The target was a DUF1493 family protein from Cytophagales.

Target sequence: MTVHERQELKEMIEYEIGGQIPENPIFFDDLGIGGDDCIELMHRIAVKYGIEMTSYSPRHYHETEQEAVMWPFVKVDRPFKEFDFNHLIDVIDQKRWYEPNPSA

Starting minibinder sequence: MELRELLERLIEAAERGEEEEALRLRKQVARYVIRETRRARRAGEPAPFSPEAYEIFLELKKYKGAEVLEAPPVARRLLAALP

Here is the predicted structure of the unmutated complex.
Amino acid sequence: MTVHERQELKEMIEYEIGGQIPENPIFFDDLGIGGDDCIELMHRIAVKYGIEMTSYSPRHYHETEQEAVMWPFVKVDRPFKEFDFNHLIDVIDQKRWYEPNPSA
Amino acid sequence: MELRELLERLIEAAERGEEEEALRLRKQVARYVIRETRRARRAGEPAPFSPEAYEIFLELKKYKGAEVLEAPPVARRLLAALP
């Protein structure tokens, strides 16, 4: 992706979440979204860039909508994976989701 | 900006027919609720909102696109459910 294309992606994400993000955000905590909003963001990205998402599992990266709102808080018993903006860019360039390195 | 102010601004924008501003504000309401919920969970504190408030929040999240202009009744219900 060019510098211009990376800026367009950042602006698309900021529009979809209704706010600004840091330069190299960690998905999804640095975006401040959860549940279905995360699913919708990734869907819009996948559609925009033509990404094959067969290996993507939202439950590995964020709370489900129901988990986000259970009261009193029931602790989520699974660790969440993370990926950064550079991983997303590489996924877009390859047109296929693949899992990030565990330490990334 | 506090959640009450965000909801008040959302209602105002929607009632003026300002679809894009109302959508942005609804997204900011959602981010506020999620961030506060995560902060409390990580701190070992009780949930910051009642079960009723969370249910109304889920209803509010369904207002997307042009239907966000129809959100004021649900947004007012959420305001009334806040501590």
């Amino acid at each position: 992706m060019t510098v211009h294309e990376r800026q367009e992606l950042k602006e698309m994400i900021e529009y979809e979440i209704g706010g600004q993000i840091p330069e190299n955000p960690i998905f999804f905590d640095d975006l401040g979204i959860g549940g279905d909003d995360c699913i919708e963001l990734m869907h819009r990205i996948a559609v925009k860039y033509g990404i094959e998402m067969t290996s993507y599992s939202p439950r590995h990266y964020h709370e489900t909508e129901q988990e986000a709102v259970m009261w009193p808080f029931v602790k989520v018993d699974r660790p969440f994976k993370e990926f950064d903006f550079n991983h997303l860019i590489d996924v877009i360039d390859q047109k296929r989701w693949y899992e990030p390195n565990p330490s990334a | 900006m506090e959640l009450r102010e965000l909801l008040e601004r959302l209602i105002e924008a929607a009632e003026r027919g300002e679809e894009e501003e109302a959508l942005r504000l609804r997204k900011q309401v959602a981010r506020y609720v999620i961030r506060e919920t995560r902060r409390a969970r990580r701190a070992g504190e009780p949930a910051p909102f009642s079960p009723e408030a969370y249910e109304i929040f889920l209803e509010l999240k369904k207002y997307k696109g042009a239907e966000v202009l129809e959100a004021p009744p649900v947004a007012r219900r959420l305001l009334a459910a806040l501590p």

All structures and binding outcomes described here were computed, and none was measured experimentally.

The first mutant combined R31->S and R38->Y in the binder's second helix. R31 had contacted target I17 and hydrogen-bonded to the target L31 backbone, while R38 had bonded to the target I33 backbone and paired with target E63. The mutant was predicted to diminish binding sharply. No reliable complex emerged, leaving the cause unresolved.

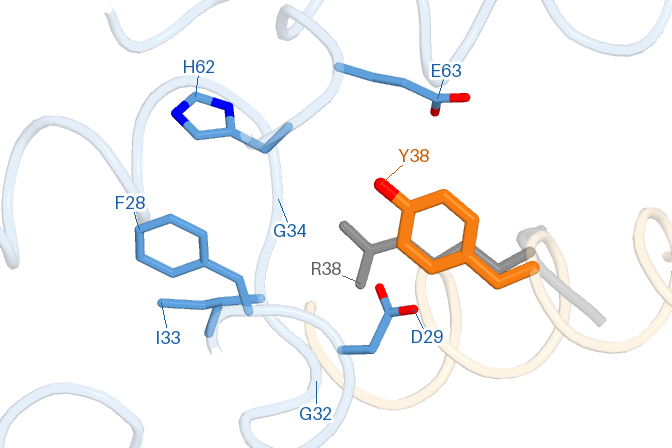
R38->Y near target D29, I33 and E63, with the old side chain gray, the new one orange and target residues blue. Throughout, dashed lines are the polar contacts of just the one model drawn; some don't hold up in repeat predictions, and the text doesn't count them.

R24->H, K27->A and L58->M were tested next. R24 had grazed target G18, K27 had hydrogen-bonded to the target Y15 backbone and lain along E16–G18, and L58 had touched target E65 and V69. The combination was predicted to be damaging. H24 met target G18 and M58 kept V69, but A27 was too short to replace the lysine's contacts, a plausible cause.

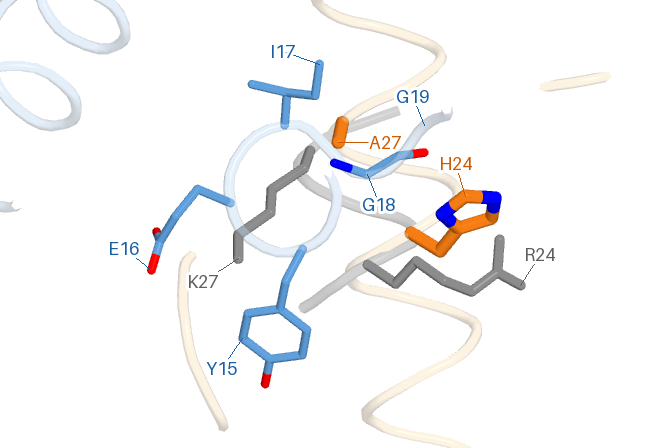
K27->A and R24->H beside target Y15–G19.

R24->F and Y54->F replaced residues lying near target G18 and against V69, respectively. Binding was predicted to diminish. The phenylalanines contacted those same residues, so the contacts offered no explanation.

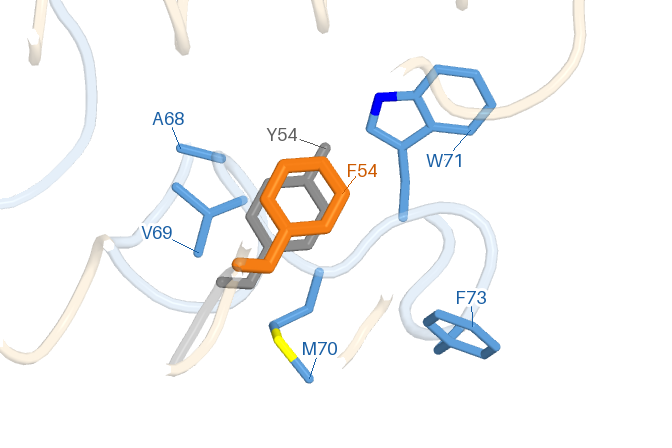
Y54->F near target V69 and W71.

E20->M and R38->E changed residues that had bonded to target Y15 and to target I33 and E63, respectively. They were predicted to be severely damaging. The binder could not be placed reliably; E38 may have been repelled by target D29 and E63.

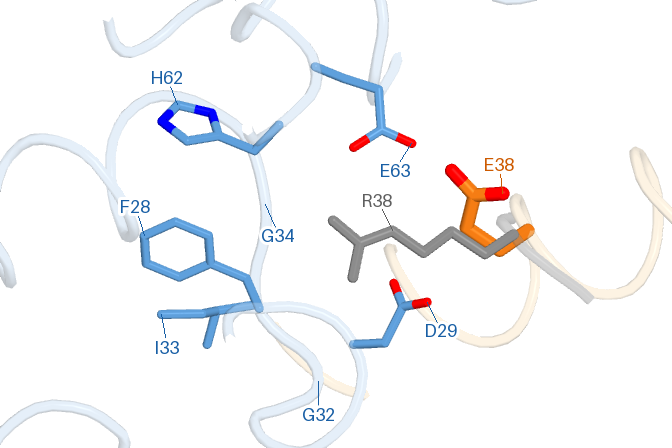
R38->E near target D29, I33 and E63.

R38->I and R41->Q replaced two arginines that had each formed a salt bridge with target E63. This pair was predicted to diminish binding. I38 touched target D29 and Q41 disengaged, probably leaving the acidic E63 without a partner.

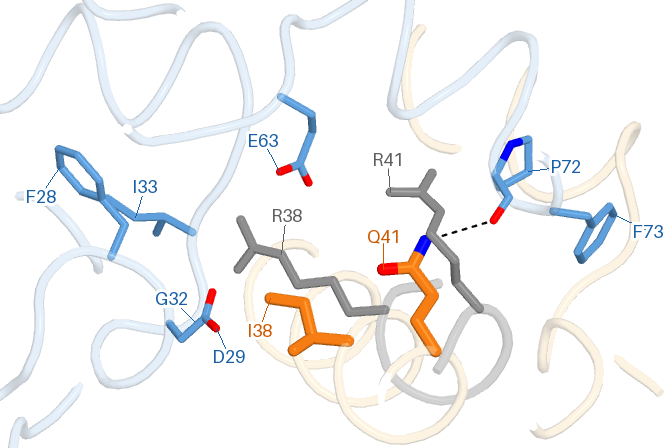
R41->Q and R38->I near target D29 and E63.

R31->S and R38->Y were then combined with I34->G, at a residue that had rested against target I33. The mutant was predicted to boost binding and became the running best. In a repositioned binder, S31 kept the arginine's contacts, and Y38 lay against target D29, G32, I33 and E63, hydrogen-bonding to the last two. Only I34->G distinguished this from the first mutant, suggesting that glycine made room for the new fit.

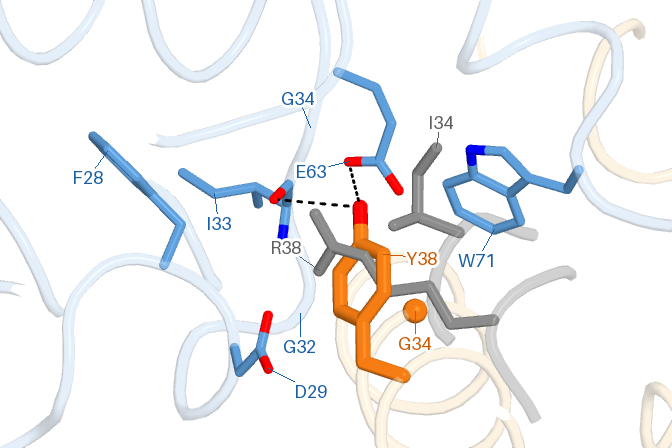
R38->Y and I34->G beside target G32, I33 and E63.

In that background, R35->N and R42->K altered residues that had covered target D30–G32 and paired with target D29, respectively. A large loss of binding was predicted. No credible complex formed, perhaps because the shorter side chains could not reach across this acidic loop.

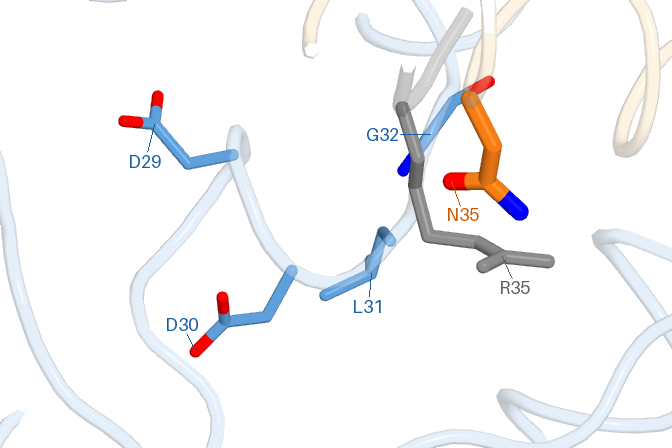
R35->N beside target D29–G32.

S31->G and Y54->A trimmed side chains that had met target I17 and L31, and target W71, respectively. They were predicted to be highly damaging. The binder moved, G31 only brushed target I17 and G32, and A54 touched target M70. Losing the hydrogen bond at position 31 may have loosened the helix's hold.

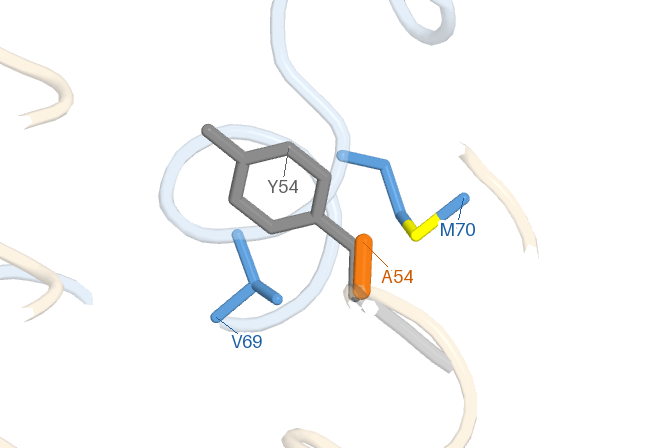
Y54->A near target V69 and M70, with the old binder overlaid on the new pose.

R35->E and F57->M involved one residue lying across target D30–G32 and another without lasting contact. The mutant was predicted to diminish binding greatly. Its placement was uncertain, possibly because glutamate faced the like charges of target D29 and D30.

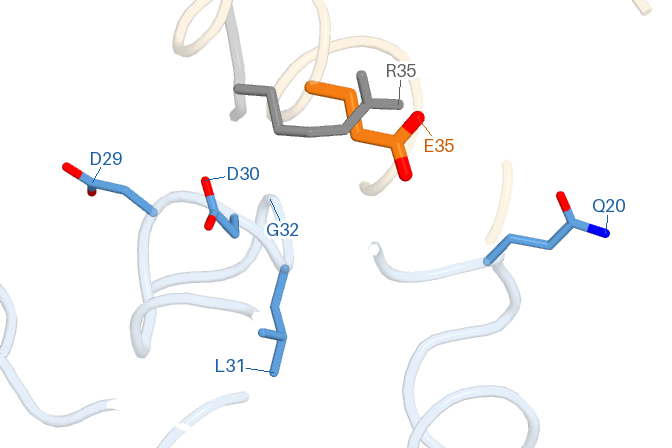
R35->E near target D29, D30 and G32.

G34->Y, T37->L and R42->S changed residues that had skimmed target G32, touched W71 and paired with D29, respectively. The prediction was strongly damaging. Y34 met target G32–G34 and L37 met target W71 and P72, but S42 made no contact and the binder moved, losing contacts with target G18. Crowding at position 34 and the missing salt bridge were both plausible causes.

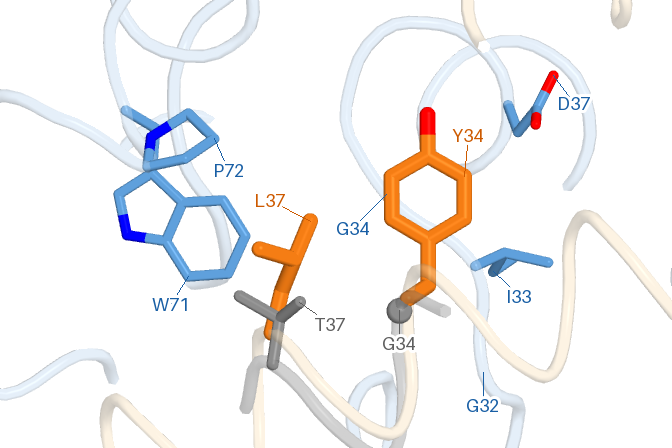
G34->Y and T37->L near target G32–G34, W71 and P72.

V33->I and R41->E altered a noncontacting residue and a partner of target E63. They were predicted to be tolerated, with essentially no change, and were not carried forward. E41 only grazed target W71, suggesting that this salt bridge was dispensable with Y38 present.

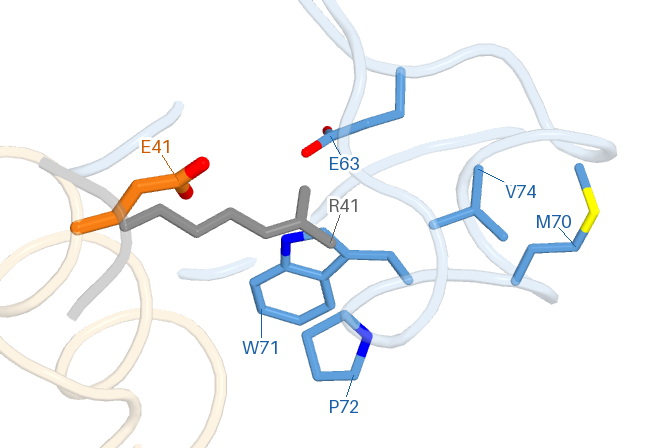
R41->E near target E63 and W71.

K27->P, R35->M and P51->K replaced residues contacting target Y15, I17 and G18, target D30–G32, and target F73, respectively. Binding was predicted to diminish steeply. No dependable complex resulted; proline may have distorted the second helix while also removing the lysine's hydrogen bond.

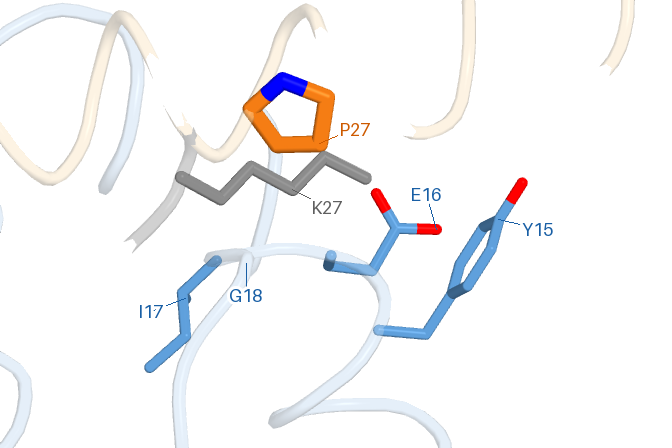
K27->P beside target Y15–G18.

R35->H, R41->E and Y54->Q changed residues that had engaged target D30–G32, E63 and W71, respectively. This combination was predicted to be very damaging, and it gave no convincing binding arrangement. Because R41->E had been tolerated earlier, R35->H or Y54->Q seemed more likely responsible.

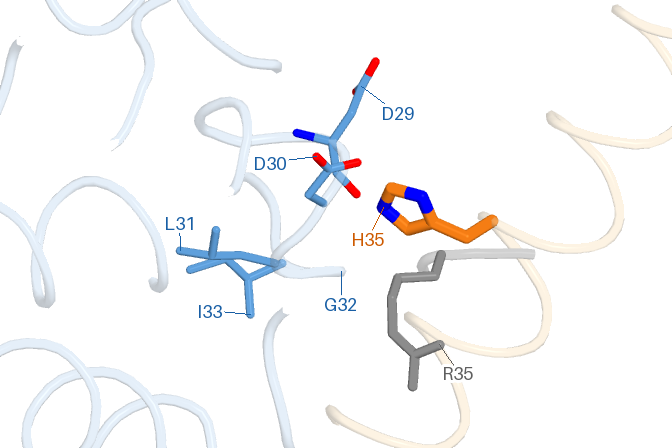
R35->H beside target D29–I33.

A47->E altered a binder loop residue without lasting contact, and P51->R a third-helix residue touching target F73. Predicted to be advantageous, the pair entered the running best. E47 reached target P72, R51 kept F73, and binder R42 added target E63 and F80, although Y38 lost its hydrogen bonds. The longer side chains may have covered the target's aromatic loop more fully.

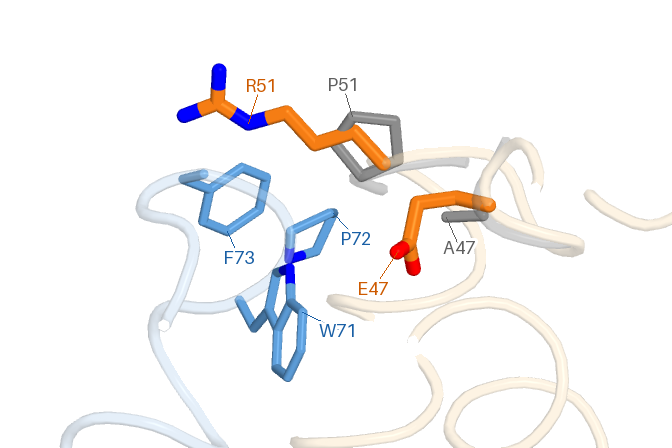
P51->R and A47->E near target W71, P72 and F73.

R35->M and E47->N replaced residues touching target D30 and G32, and target P72, respectively. They were predicted to diminish binding substantially. N47 retained target P72, but M35 touched only target L31, and binder R42 lost its new contacts. A neutral residue at position 35 probably suited the acidic loop poorly.

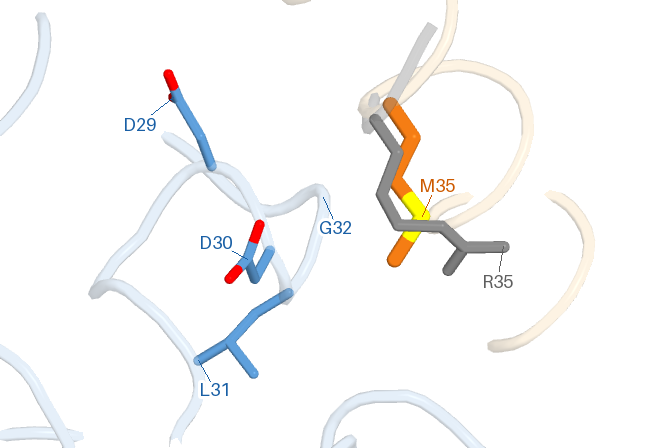
R35->M beside target D29–G32.

K27->A, E47->D and K61->F altered residues that had hydrogen-bonded to target Y15, touched P72 and paired with D37, respectively. The predicted effect was severely damaging. The complex could not be modelled reliably, perhaps because both lysines' polar contacts were removed.

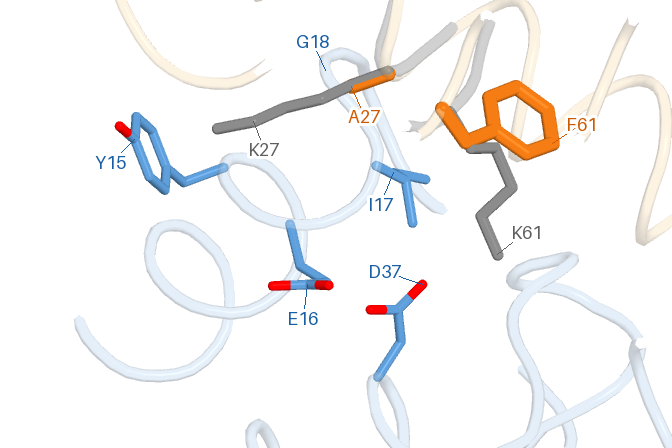
K27->A and K61->F near target Y15 and D37, with the mutant overlaid on the earlier design's pose.

R41->A and E55->L changed a residue touching target W71 and one with no stable partner. This mutant was predicted to boost binding and became the running best. A41 kept target W71, binder T37 and Y38 joined it there, and L55 reached target F73. Closer nonpolar contact with both rings was the likely benefit, though neither substitution was tested alone.

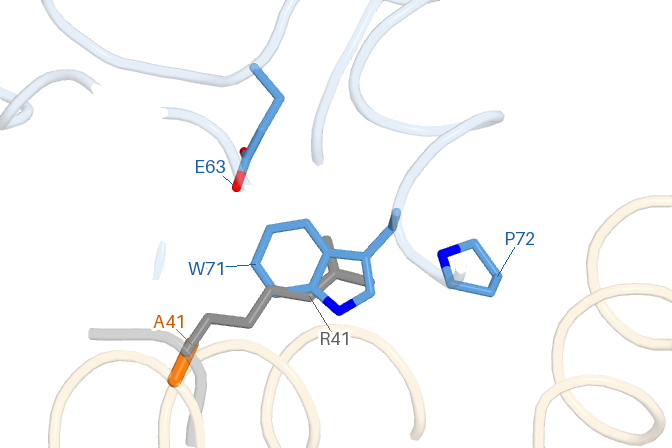
R41->A near target E63, W71 and P72.

E47->I, L55->S and L58->T replaced residues that had hydrogen-bonded to target W71, touched F73 and touched V69, respectively. They were predicted to be highly damaging. I47 touched target P72 without that bond, and S55 and T58 lost contact, probably being too small and polar for this greasy surface.

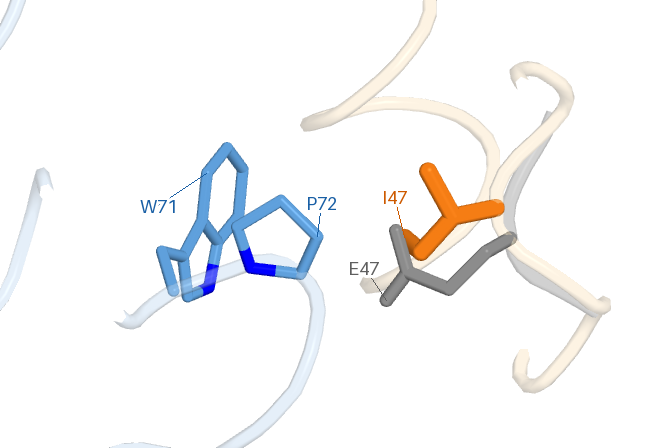
E47->I near target W71 and P72.

S31->R and R51->E changed residues engaging target I17 and L31, and target P72 and F73, respectively. Binding was predicted to diminish markedly, with no trustworthy complex. The starting design had accommodated R31, so the revised fit may have lacked room for it, or E51 may have suited this acidic target poorly.

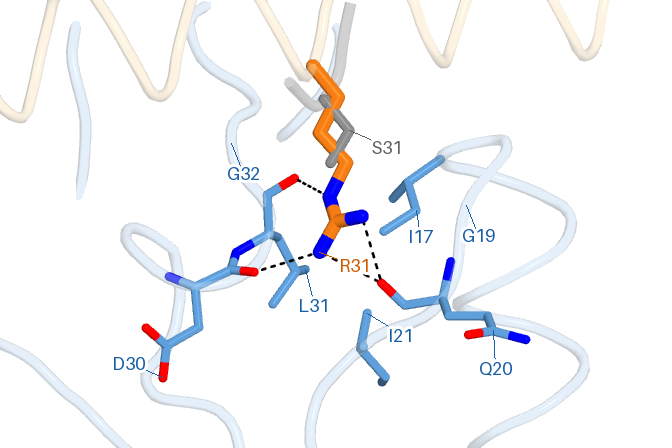
S31->R near target I17, L31 and G32.

The best design overall carried R31->S, I34->G, R38->Y, R41->A, A47->E, P51->R and E55->L. It was predicted to bind far better than the starting design, with a confidently modelled interface.

Final sequence: MELRELLERLIEAAERGEEEEALRLRKQVASYVGRETYRAARAGEPEPFSREAYLIFLELKKYKGAEVLEAPPVARRLLAALP

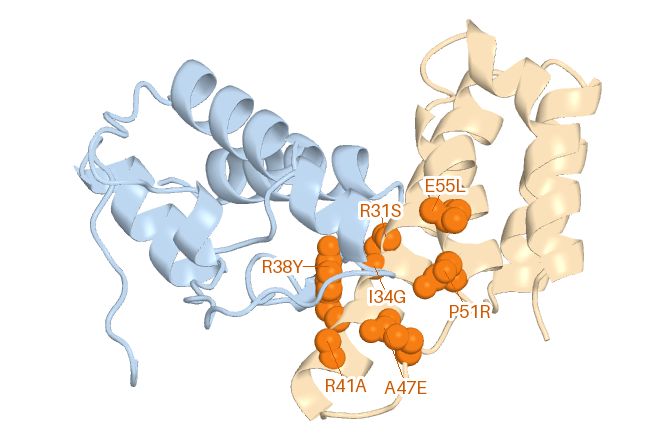
The final complex, with the target pale blue, the binder pale orange and side chains differing from the start as orange spheres.

The predictions favored a binder whose second helix followed the target's exposed backbone. Binder K27, Q28 and S31 supplied hydrogen bonds at target Y15, I17, G18 and L31. Along the target's D29–I33 stretch, the preferred arrangement was glycine at binder position 34 with tyrosine at 38, and long, positive arginines at 35 and 42. Binder K61 paired with target D37.

The target's nonpolar V69–F73 patch favored small residues at binder positions 37 and 41, a hydrogen-bonding glutamate at 47, arginine at 51, tyrosine at 54 and leucines at 55 and 58. Although substitutions came in groups, the predictions argued against replacing K27, R35 or R42, bulk at position 34, acidic residues facing target D29 and D30, and small polar residues in place of the two leucines.